# Mutating a nanobody against a Flavobacteriaceae lipocalin-like domain-containing protein

Target: MKNIKYLFVFLFSVLLSTSCNNDDDNSSDSNDSALIGSWEASDEDEGIEFSIMLTFNSNNSGTLVVESTFDGETETESDNFTWSTSGNKLTIQSSSEPPSILTYSISGNKLTITDEDGDPTILTKV

Starting nanobody (both chains are numbered sequentially): QVQLQESGGGLVQAGGSLRLSCAASGHTSSIKQMGWFRQAPGKEREFVGAILSFLGFPSYADSVKDRFTISRDNAKNTVYLEMNNLKPEDTAVYYCAAIVRNIYYSPYPEFYDYWGQGTQVTVSS

Every structure and every effect on binding reported here is computed, not measured.

## Round 1: Leu55Ile, Phe57Leu, Tyr105Trp, Tyr108Leu

According to the prediction, this variant binds about as well as the baseline, the starting nanobody, and is not kept. In CDR2, Phe57 packs against target Leu64, Asp79, Phe81, Ile92 and Ser94, whereas the smaller leucine reaches only Leu64. Ile55 trades target Leu64 for Leu54 and Ile92. In CDR3, Trp105 retains target Val66, Glu75 and Glu77, adding Thr76 and a backbone hydrogen bond to Ser68, while Leu108 makes no lasting contact. The pose shifts, and gains may offset losses.

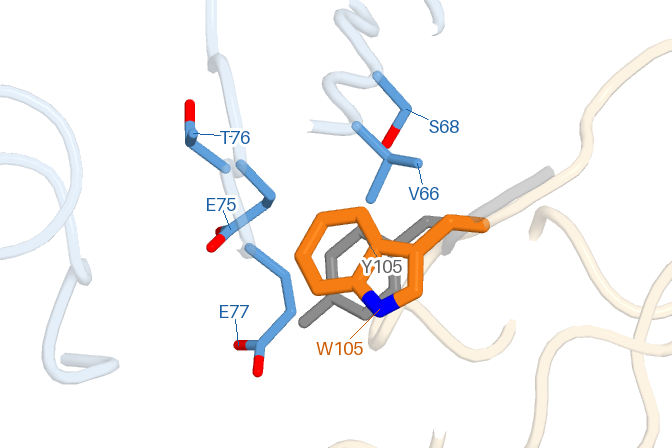
Tyr105Trp beside target Val66, Ser68, Glu75, Thr76 and Glu77, with the old side chain gray, the new one orange and target residues blue. Dashes in these pictures mark polar contacts in a single prediction; only those that persist from model to model count as bonds in the text.

## Round 2: Gly56Gln, Tyr104Arg

This variant's affinity is estimated to be lower than the baseline's, and it is dropped. Gly56 in CDR2 only grazes the target, while Tyr104 in CDR3 rests on target Ile52 and Thr121. The variant has no reliable pose. A charge may suit that largely nonpolar spot poorly, or CDR2 may need glycine's flexibility.

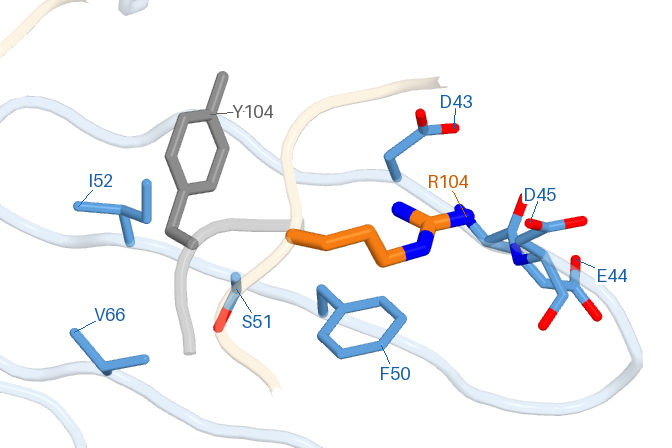
Tyr104Arg with target Asp43, Glu44, Asp45, Phe50, Ile52 and Val66.

## Round 3: Phe57Tyr, Tyr105Phe

With Phe57Tyr and Tyr105Phe, predicted binding weakens, so the baseline stays. One mutation adds a hydroxyl to the ring against target Leu64, Phe81 and Ile92, and the other removes one near target Glu75 and Glu77. Burying a hydroxyl could be costly, but the complex is too uncertain to assign blame.

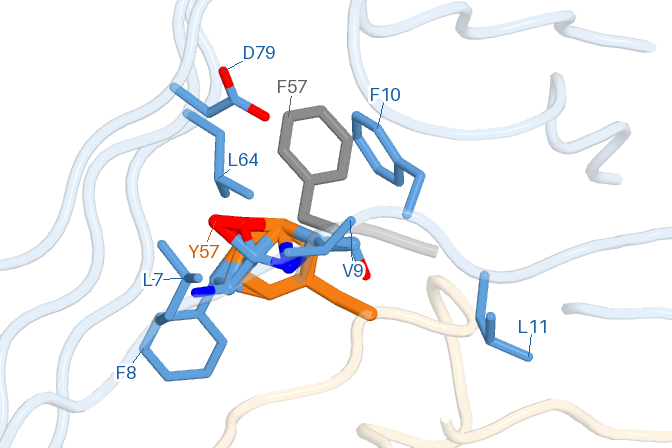
Phe57Tyr with target Leu7 through Leu11, Leu64 and Asp79.

## Round 4: Phe54Tyr, Tyr105Trp

In simulations of the complex, this variant is predicted to bind about as favorably as the baseline, which stands. Phe54 in CDR2 packs on target Ile52, Ile113, Asp115 and Thr121; the more polar tyrosine loses both isoleucines. Trp105 keeps tyrosine's partners and adds target Ser68, so the larger ring appears to fit.

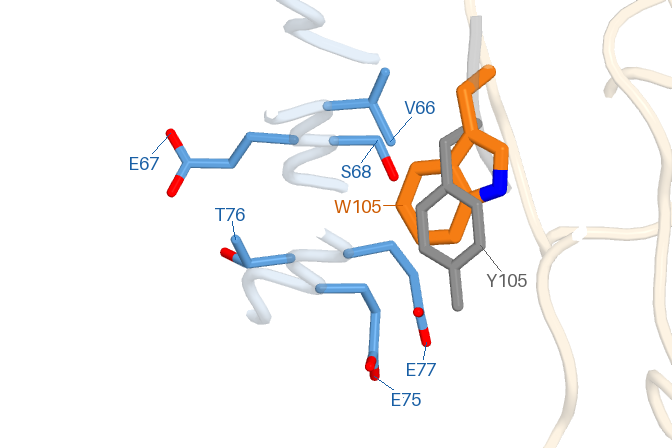
Tyr105Trp with target Val66, Glu67, Ser68, Glu75, Thr76 and Glu77.

## Round 5: Leu52Val, Phe54Tyr, Ile103Ala, Ser106Thr

With these mutations present, the binder's hold is expected to loosen sharply, and they are discarded. No dependable pose emerges. Binder Leu52 and Ser106 are marginal contacts, but Ile103 in CDR3 packs on target Phe50, which alanine may be too short to reach. Phe54Tyr was tolerated in round 4, hinting at the other mutations or their combination.

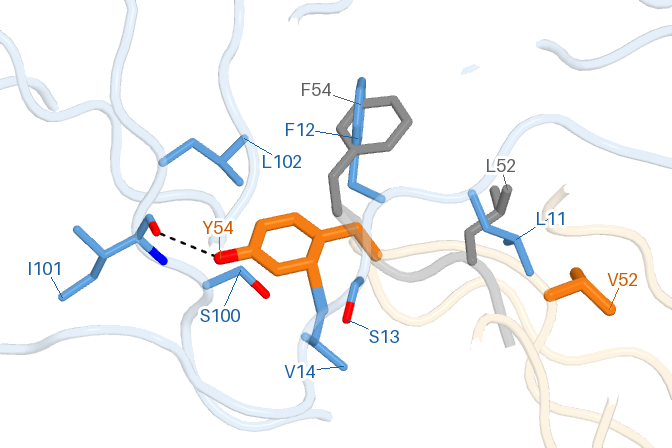
Phe54Tyr and Leu52Val with target Leu11 through Val14 and Ser100 through Leu102.

## Round 6: Phe57Arg, Phe111Tyr

The computed verdict on this pair is strongly destabilizing for binding, and neither is kept. Arginine brings a charge to the mostly hydrophobic site of Phe57. Tyrosine adds a hydroxyl where Phe111, in CDR3, meets target Ile48, Phe50 and Phe70. Either could disrupt nonpolar packing, though no trustworthy pose shows how.

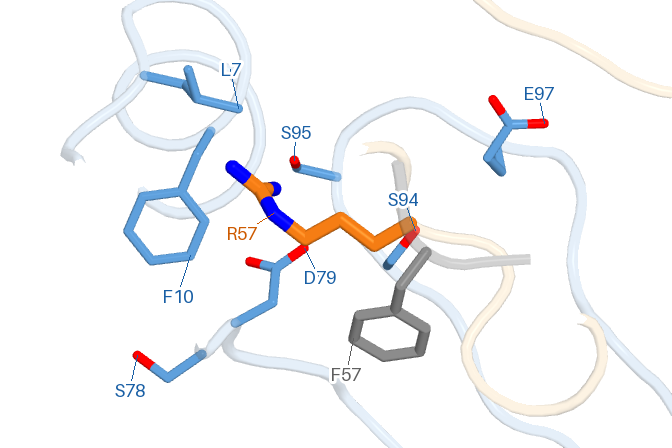
Phe57Arg, with the variant laid onto the earlier design's pose, near target Ser78, Asp79, Ser94, Ser95 and Glu97.

## Round 7: Leu52Ile, Tyr104Trp

The prediction has this variant binding much like the baseline, which remains in place. Binder Ile52 packs on target Val66, which leucine only brushes. Trp104 keeps target Ile52 and Thr121 and spreads over Ala41, Ser42, Asp43, Phe50 and Ser51. The wider footprint brings no evident benefit.

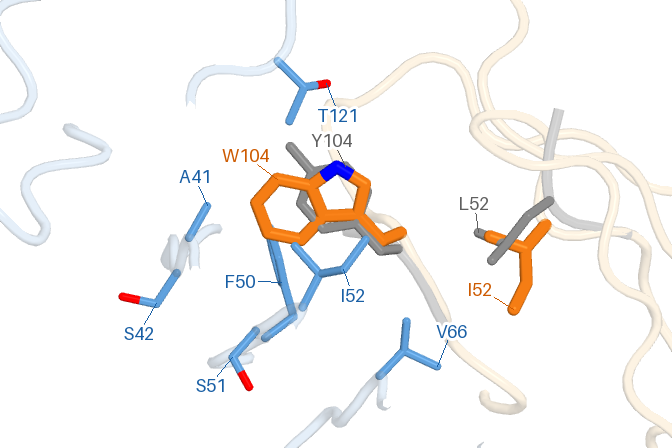
Tyr104Trp and Leu52Ile with target Ala41, Ser42, Phe50, Ser51, Ile52, Val66 and Thr121.

## Round 8: Phe54Val, Tyr104Arg

Estimated affinity falls far below the baseline's, and the pair is set aside. Both original rings pack on target Ile52 and Thr121, and without them the binder finds no convincing pose. Arg104 again accompanies a loss, but valine's shorter reach may also contribute.

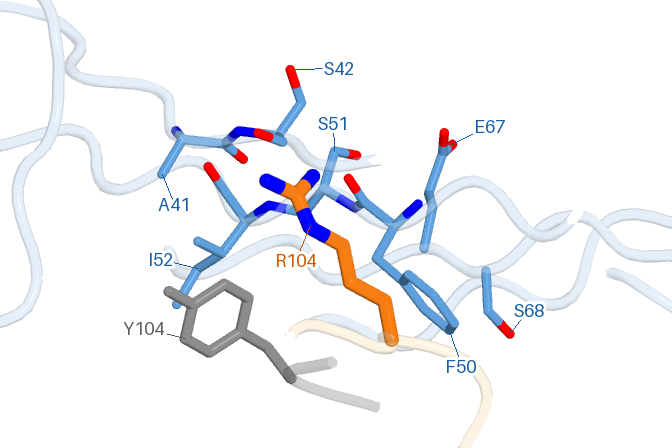
Tyr104Arg, with the variant laid onto the earlier design's pose, near target Ala41, Ser42, Phe50, Ile52, Glu67 and Ser68.

## Round 9: Ser53Thr

With Ser53Thr, modelled binding improves, and this variant becomes the baseline. Both serine and threonine at this CDR2 position merely skim target Asp115, so contacts do not explain the gain. Threonine's branched side chain may steady the loop that carries Phe54 and Phe57.

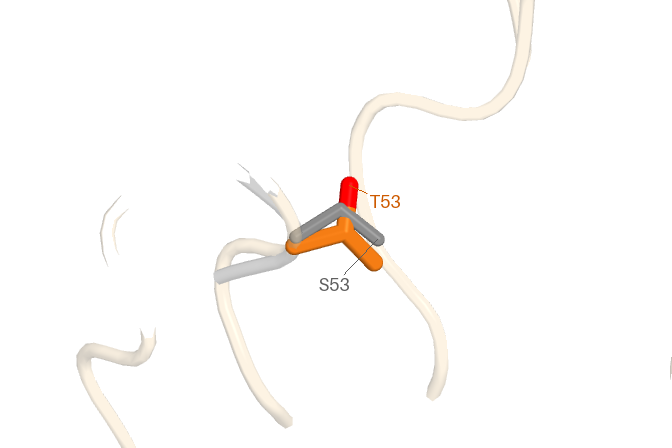
Ser53Thr, with no target residue close enough to be drawn.

## Round 10: Pro58Thr, Phe111Asp

In simulations, this variant is predicted to bind far less favorably than the baseline, and it is dropped. Pro58 in CDR2 lies at the edge of the interface, while Phe111 packs on target Glu46, Ile48 and Phe70. The new pose is unreliable. Aspartate probably fits badly among hydrophobic and acidic neighbors, and losing proline may also relax CDR2.

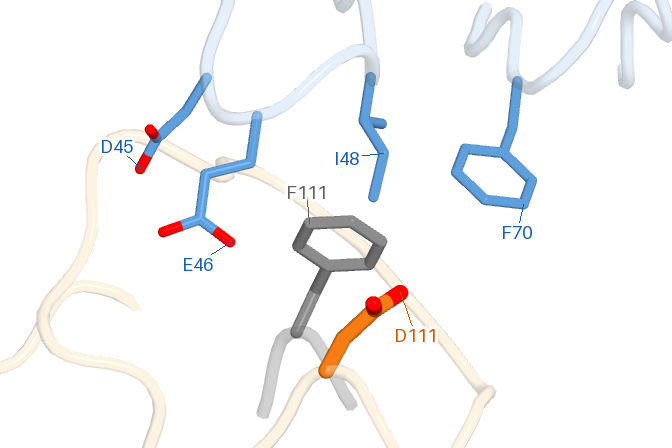
Phe111Asp with target Asp45, Glu46, Ile48 and Phe70.

## Round 11: Ser30His, Ile51Leu

Given these mutations, the binder's hold is predicted to loosen, so they are not adopted. His30 in CDR1 hydrogen-bonds to target Asp119, which serine hardly reaches. Position 51 in CDR2 goes from no stable contact to a glancing one with target Glu97. Binder Ser59 also gains a hydrogen bond to target Glu77. These additions leave the decline unexplained.

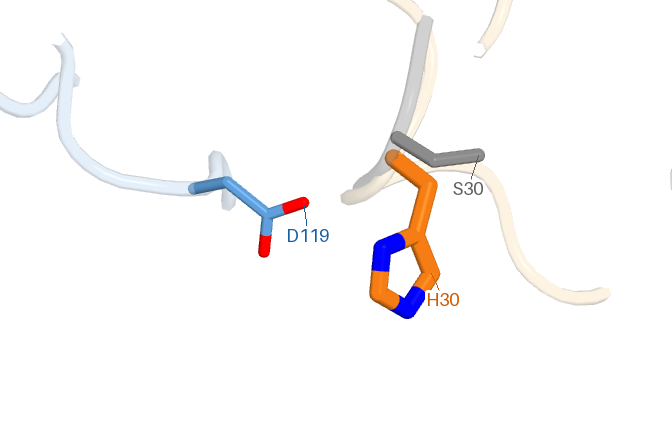
Ser30His beside target Asp119.

## Round 12: Lys32His, Phe54His, Tyr108Met, Glu110Val

The predicted verdict is strongly destabilizing for binding, and the baseline stands. The set removes a CDR1 positive charge near target Asp119, makes the ring at 54 more polar and replaces the ring of Tyr108 on target Phe70. Binder Glu110 has no regular partner to lose. With no credible pose, the effects cannot be separated.

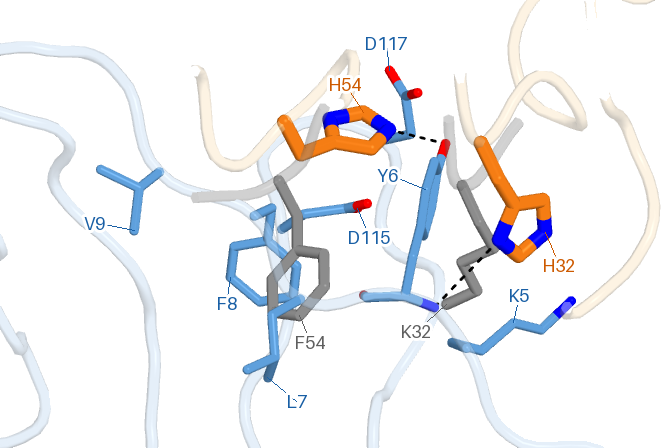
Phe54His and Lys32His with target Lys5 through Val9, Asp115 and Asp117.

## Round 13: Ser29Arg, Pro107Arg

According to the prediction, this variant binds worse than the baseline, and it is discarded. Ser29 in CDR1 packs on target Gly118 and makes a backbone-to-backbone hydrogen bond with Asp119; arginine loses both as the pose shifts. Arg107 in CDR3 packs on target Glu75 and forms a salt bridge with Glu77, where proline has no steady partner in this baseline. The charge pairing apparently fails to compensate.

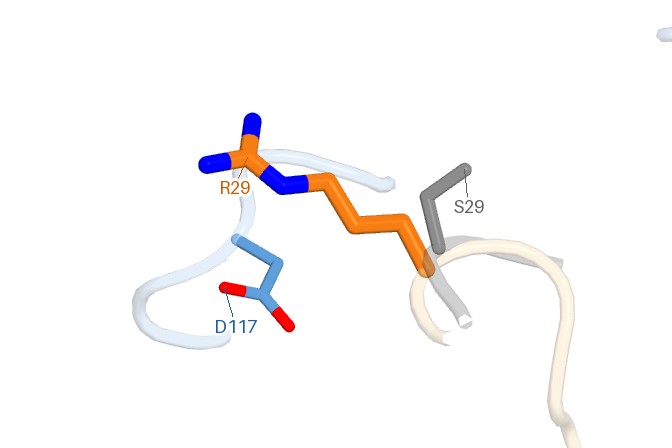
Ser29Arg beside target Asp117, with the old binder laid onto the new pose.

## Round 14: Ile51Met, Pro58Tyr, Asn102Tyr, Glu110Asp

This variant's affinity is estimated to be below the baseline's, and nothing carries forward. Binder positions 51 and 110 stay out of steady contact, and Tyr58 only grazes target Phe10. Tyr102 in CDR3 packs on target Asp45, where asparagine lightly touches Phe50. The pose moves and binder Tyr104 loses target Ile52, a hydrophobic contact that may matter more than the one gained.

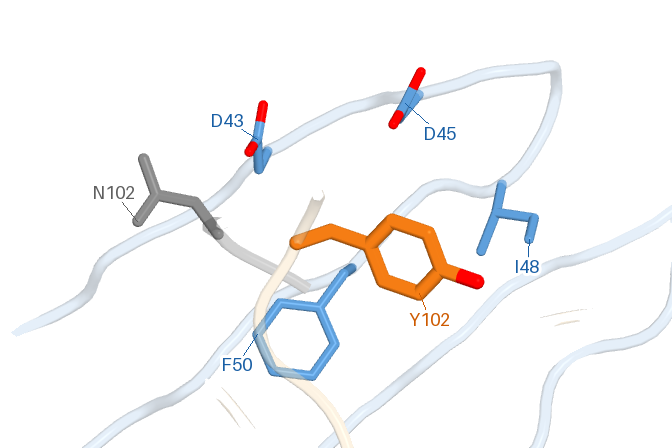
Asn102Tyr with target Asp43, Asp45, Ile48 and Phe50.

## Round 15: Gln33Asn, Asn102Gln, Tyr104Val, Tyr105Trp

With these mutations, computed binding improves, and all four enter the baseline. Position 33 in CDR1 has no steady contact either way. The longer Gln102 packs on target Phe50. Val104 keeps Phe50 but releases target Ile52, while Trp105 retains target Val66, Glu75 and Glu77 without the backbone hydrogen bond to Ser68.

The pose shifts: binder Ile103 moves from target Phe50 to Ile52 and Thr121, and binder Ser106 hydrogen-bonds to target Ser68. A smaller residue at 104 may let CDR3 settle differently, but no single mutation can be credited.

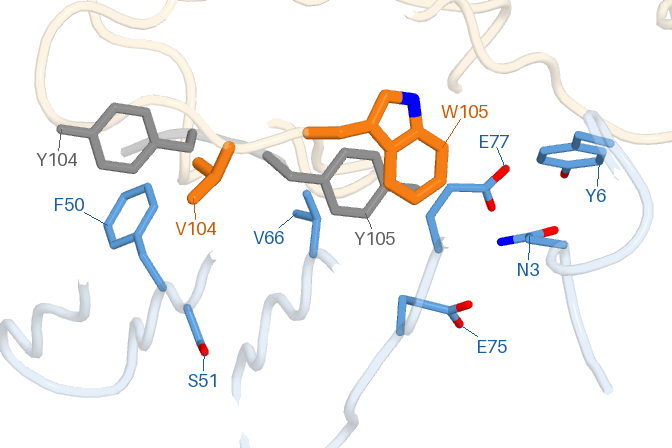
Tyr105Trp and Tyr104Val with target Phe50, Ser51, Val66, Glu75 and Glu77.

## Round 16: Phe111Asp

In simulations, the Phe111Asp variant is predicted to bind less favorably than the baseline, so phenylalanine stays. Its ring covers target Ile48 through Phe50 and Ser68 through Phe70, whereas aspartate holds no contact. Binder Phe57 also slips off target Phe81, Ile92 and Ser94. Tested alone, this mutation supports the inference that position 111 needs a hydrophobic side chain.

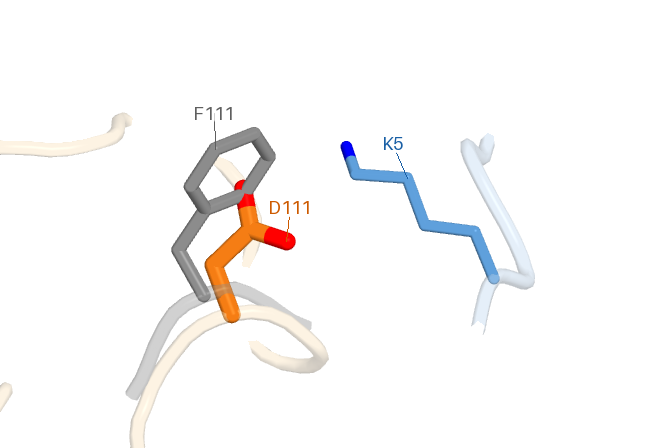
Phe111Asp with target Lys5, the old binder laid onto the new pose.

## Round 17: Lys32Asn

With Lys32Asn present, the binder's hold is expected to loosen greatly, and lysine is retained. In this baseline, Lys32 hydrogen-bonds to target Thr121 and the backbone of Asp119. The shorter, neutral asparagine makes neither bond. Hydrogen bonds from binder Ser29 to target Asp119 and binder Ser106 to target Ser68 also vanish, suggesting that lysine's reach and charge help seat the whole binder.

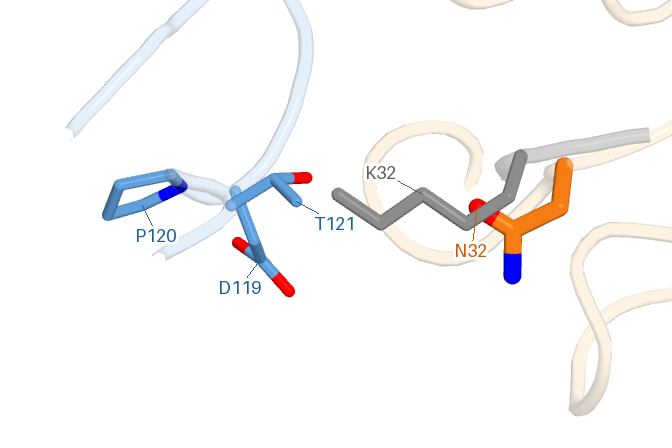
Lys32Asn with target Asp119, Pro120 and Thr121.

## Round 18: Ser29Gly, Leu52Ile

The computed verdict is stabilizing for binding, and both mutations are kept. Gly29 preserves the backbone-to-backbone bond with target Asp119, giving up serine's additional hydrogen bond and its packing on Gly118. Binder Ile52, like leucine, only brushes target Leu64 and Val66. In CDR3, Ile103 returns to target Phe50 and Val104 takes target Ile52. The contacts do not clearly explain the gain or which mutation supplies it.

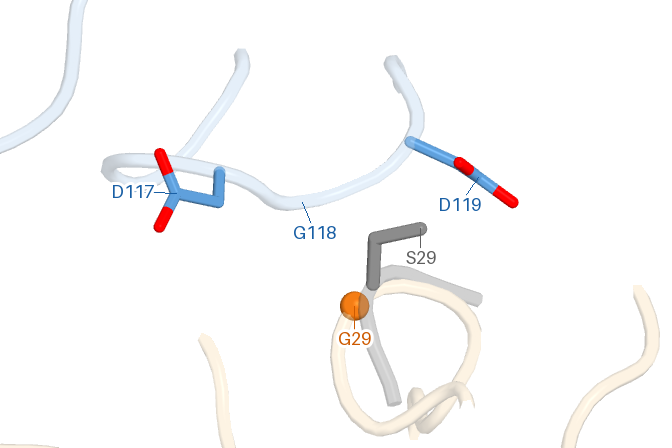
Ser29Gly with target Asp117, Gly118 and Asp119.

## The resulting design

The best design carries Ser29Gly, Gln33Asn, Leu52Ile, Ser53Thr, Asn102Gln, Tyr104Val and Tyr105Trp. It is predicted to bind far better than the starting nanobody, with a confidently modelled interface.

Final sequence: QVQLQESGGGLVQAGGSLRLSCAASGHTGSIKNMGWFRQAPGKEREFVGAIITFLGFPSYADSVKDRFTISRDNAKNTVYLEMNNLKPEDTAVYYCAAIVRQIVWSPYPEFYDYWGQGTQVTVSS

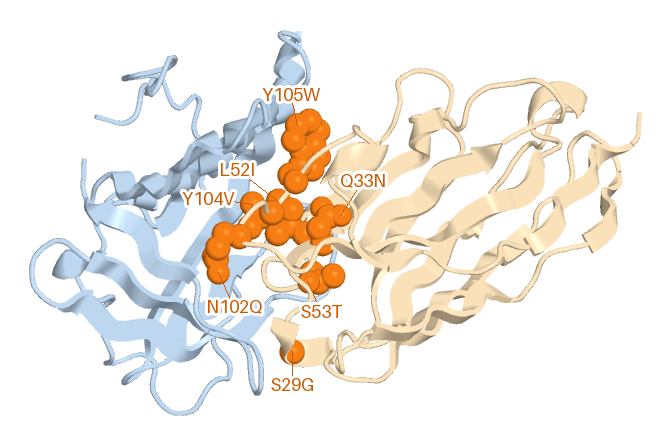
The whole final complex, with the target pale blue, the binder pale orange and side chains that differ from the start as orange spheres.

## What this target wants from a binder

The predictions favor hydrophobic side chains on the target's strands. Binder Phe111 covers target Ile48 and Phe70, Phe57 sits on Leu64, Phe81 and Ile92, and Phe54 meets Leu102, Ile113 and Thr121. Of these, only Phe111 is tested alone; Leu57 and Tyr54 are tolerated in combinations. Binder Ile103 and Val104 cover target Phe50 and Ile52, and 104 need not be aromatic. A large ring at 105 suits target Val66, Glu75 and Glu77.

Around this packing, the predictions favor well-placed hydrogen bonds. Lys32 reaches target Asp119 through Thr121, the backbone at 29 pairs with target Asp119, the CDR2 backbone meets target Ser94 and Ser100, and Ser106 bonds to target Ser68. Threonine is preferred to serine at 53 despite minimal contact.

The clearest things to avoid are asparagine at 32 and aspartate at 111. Every variant that introduces arginine also has weaker predicted binding, although each carries a second mutation. Acidic as this target is, extra positive charge or a larger footprint does not reliably improve modelled binding.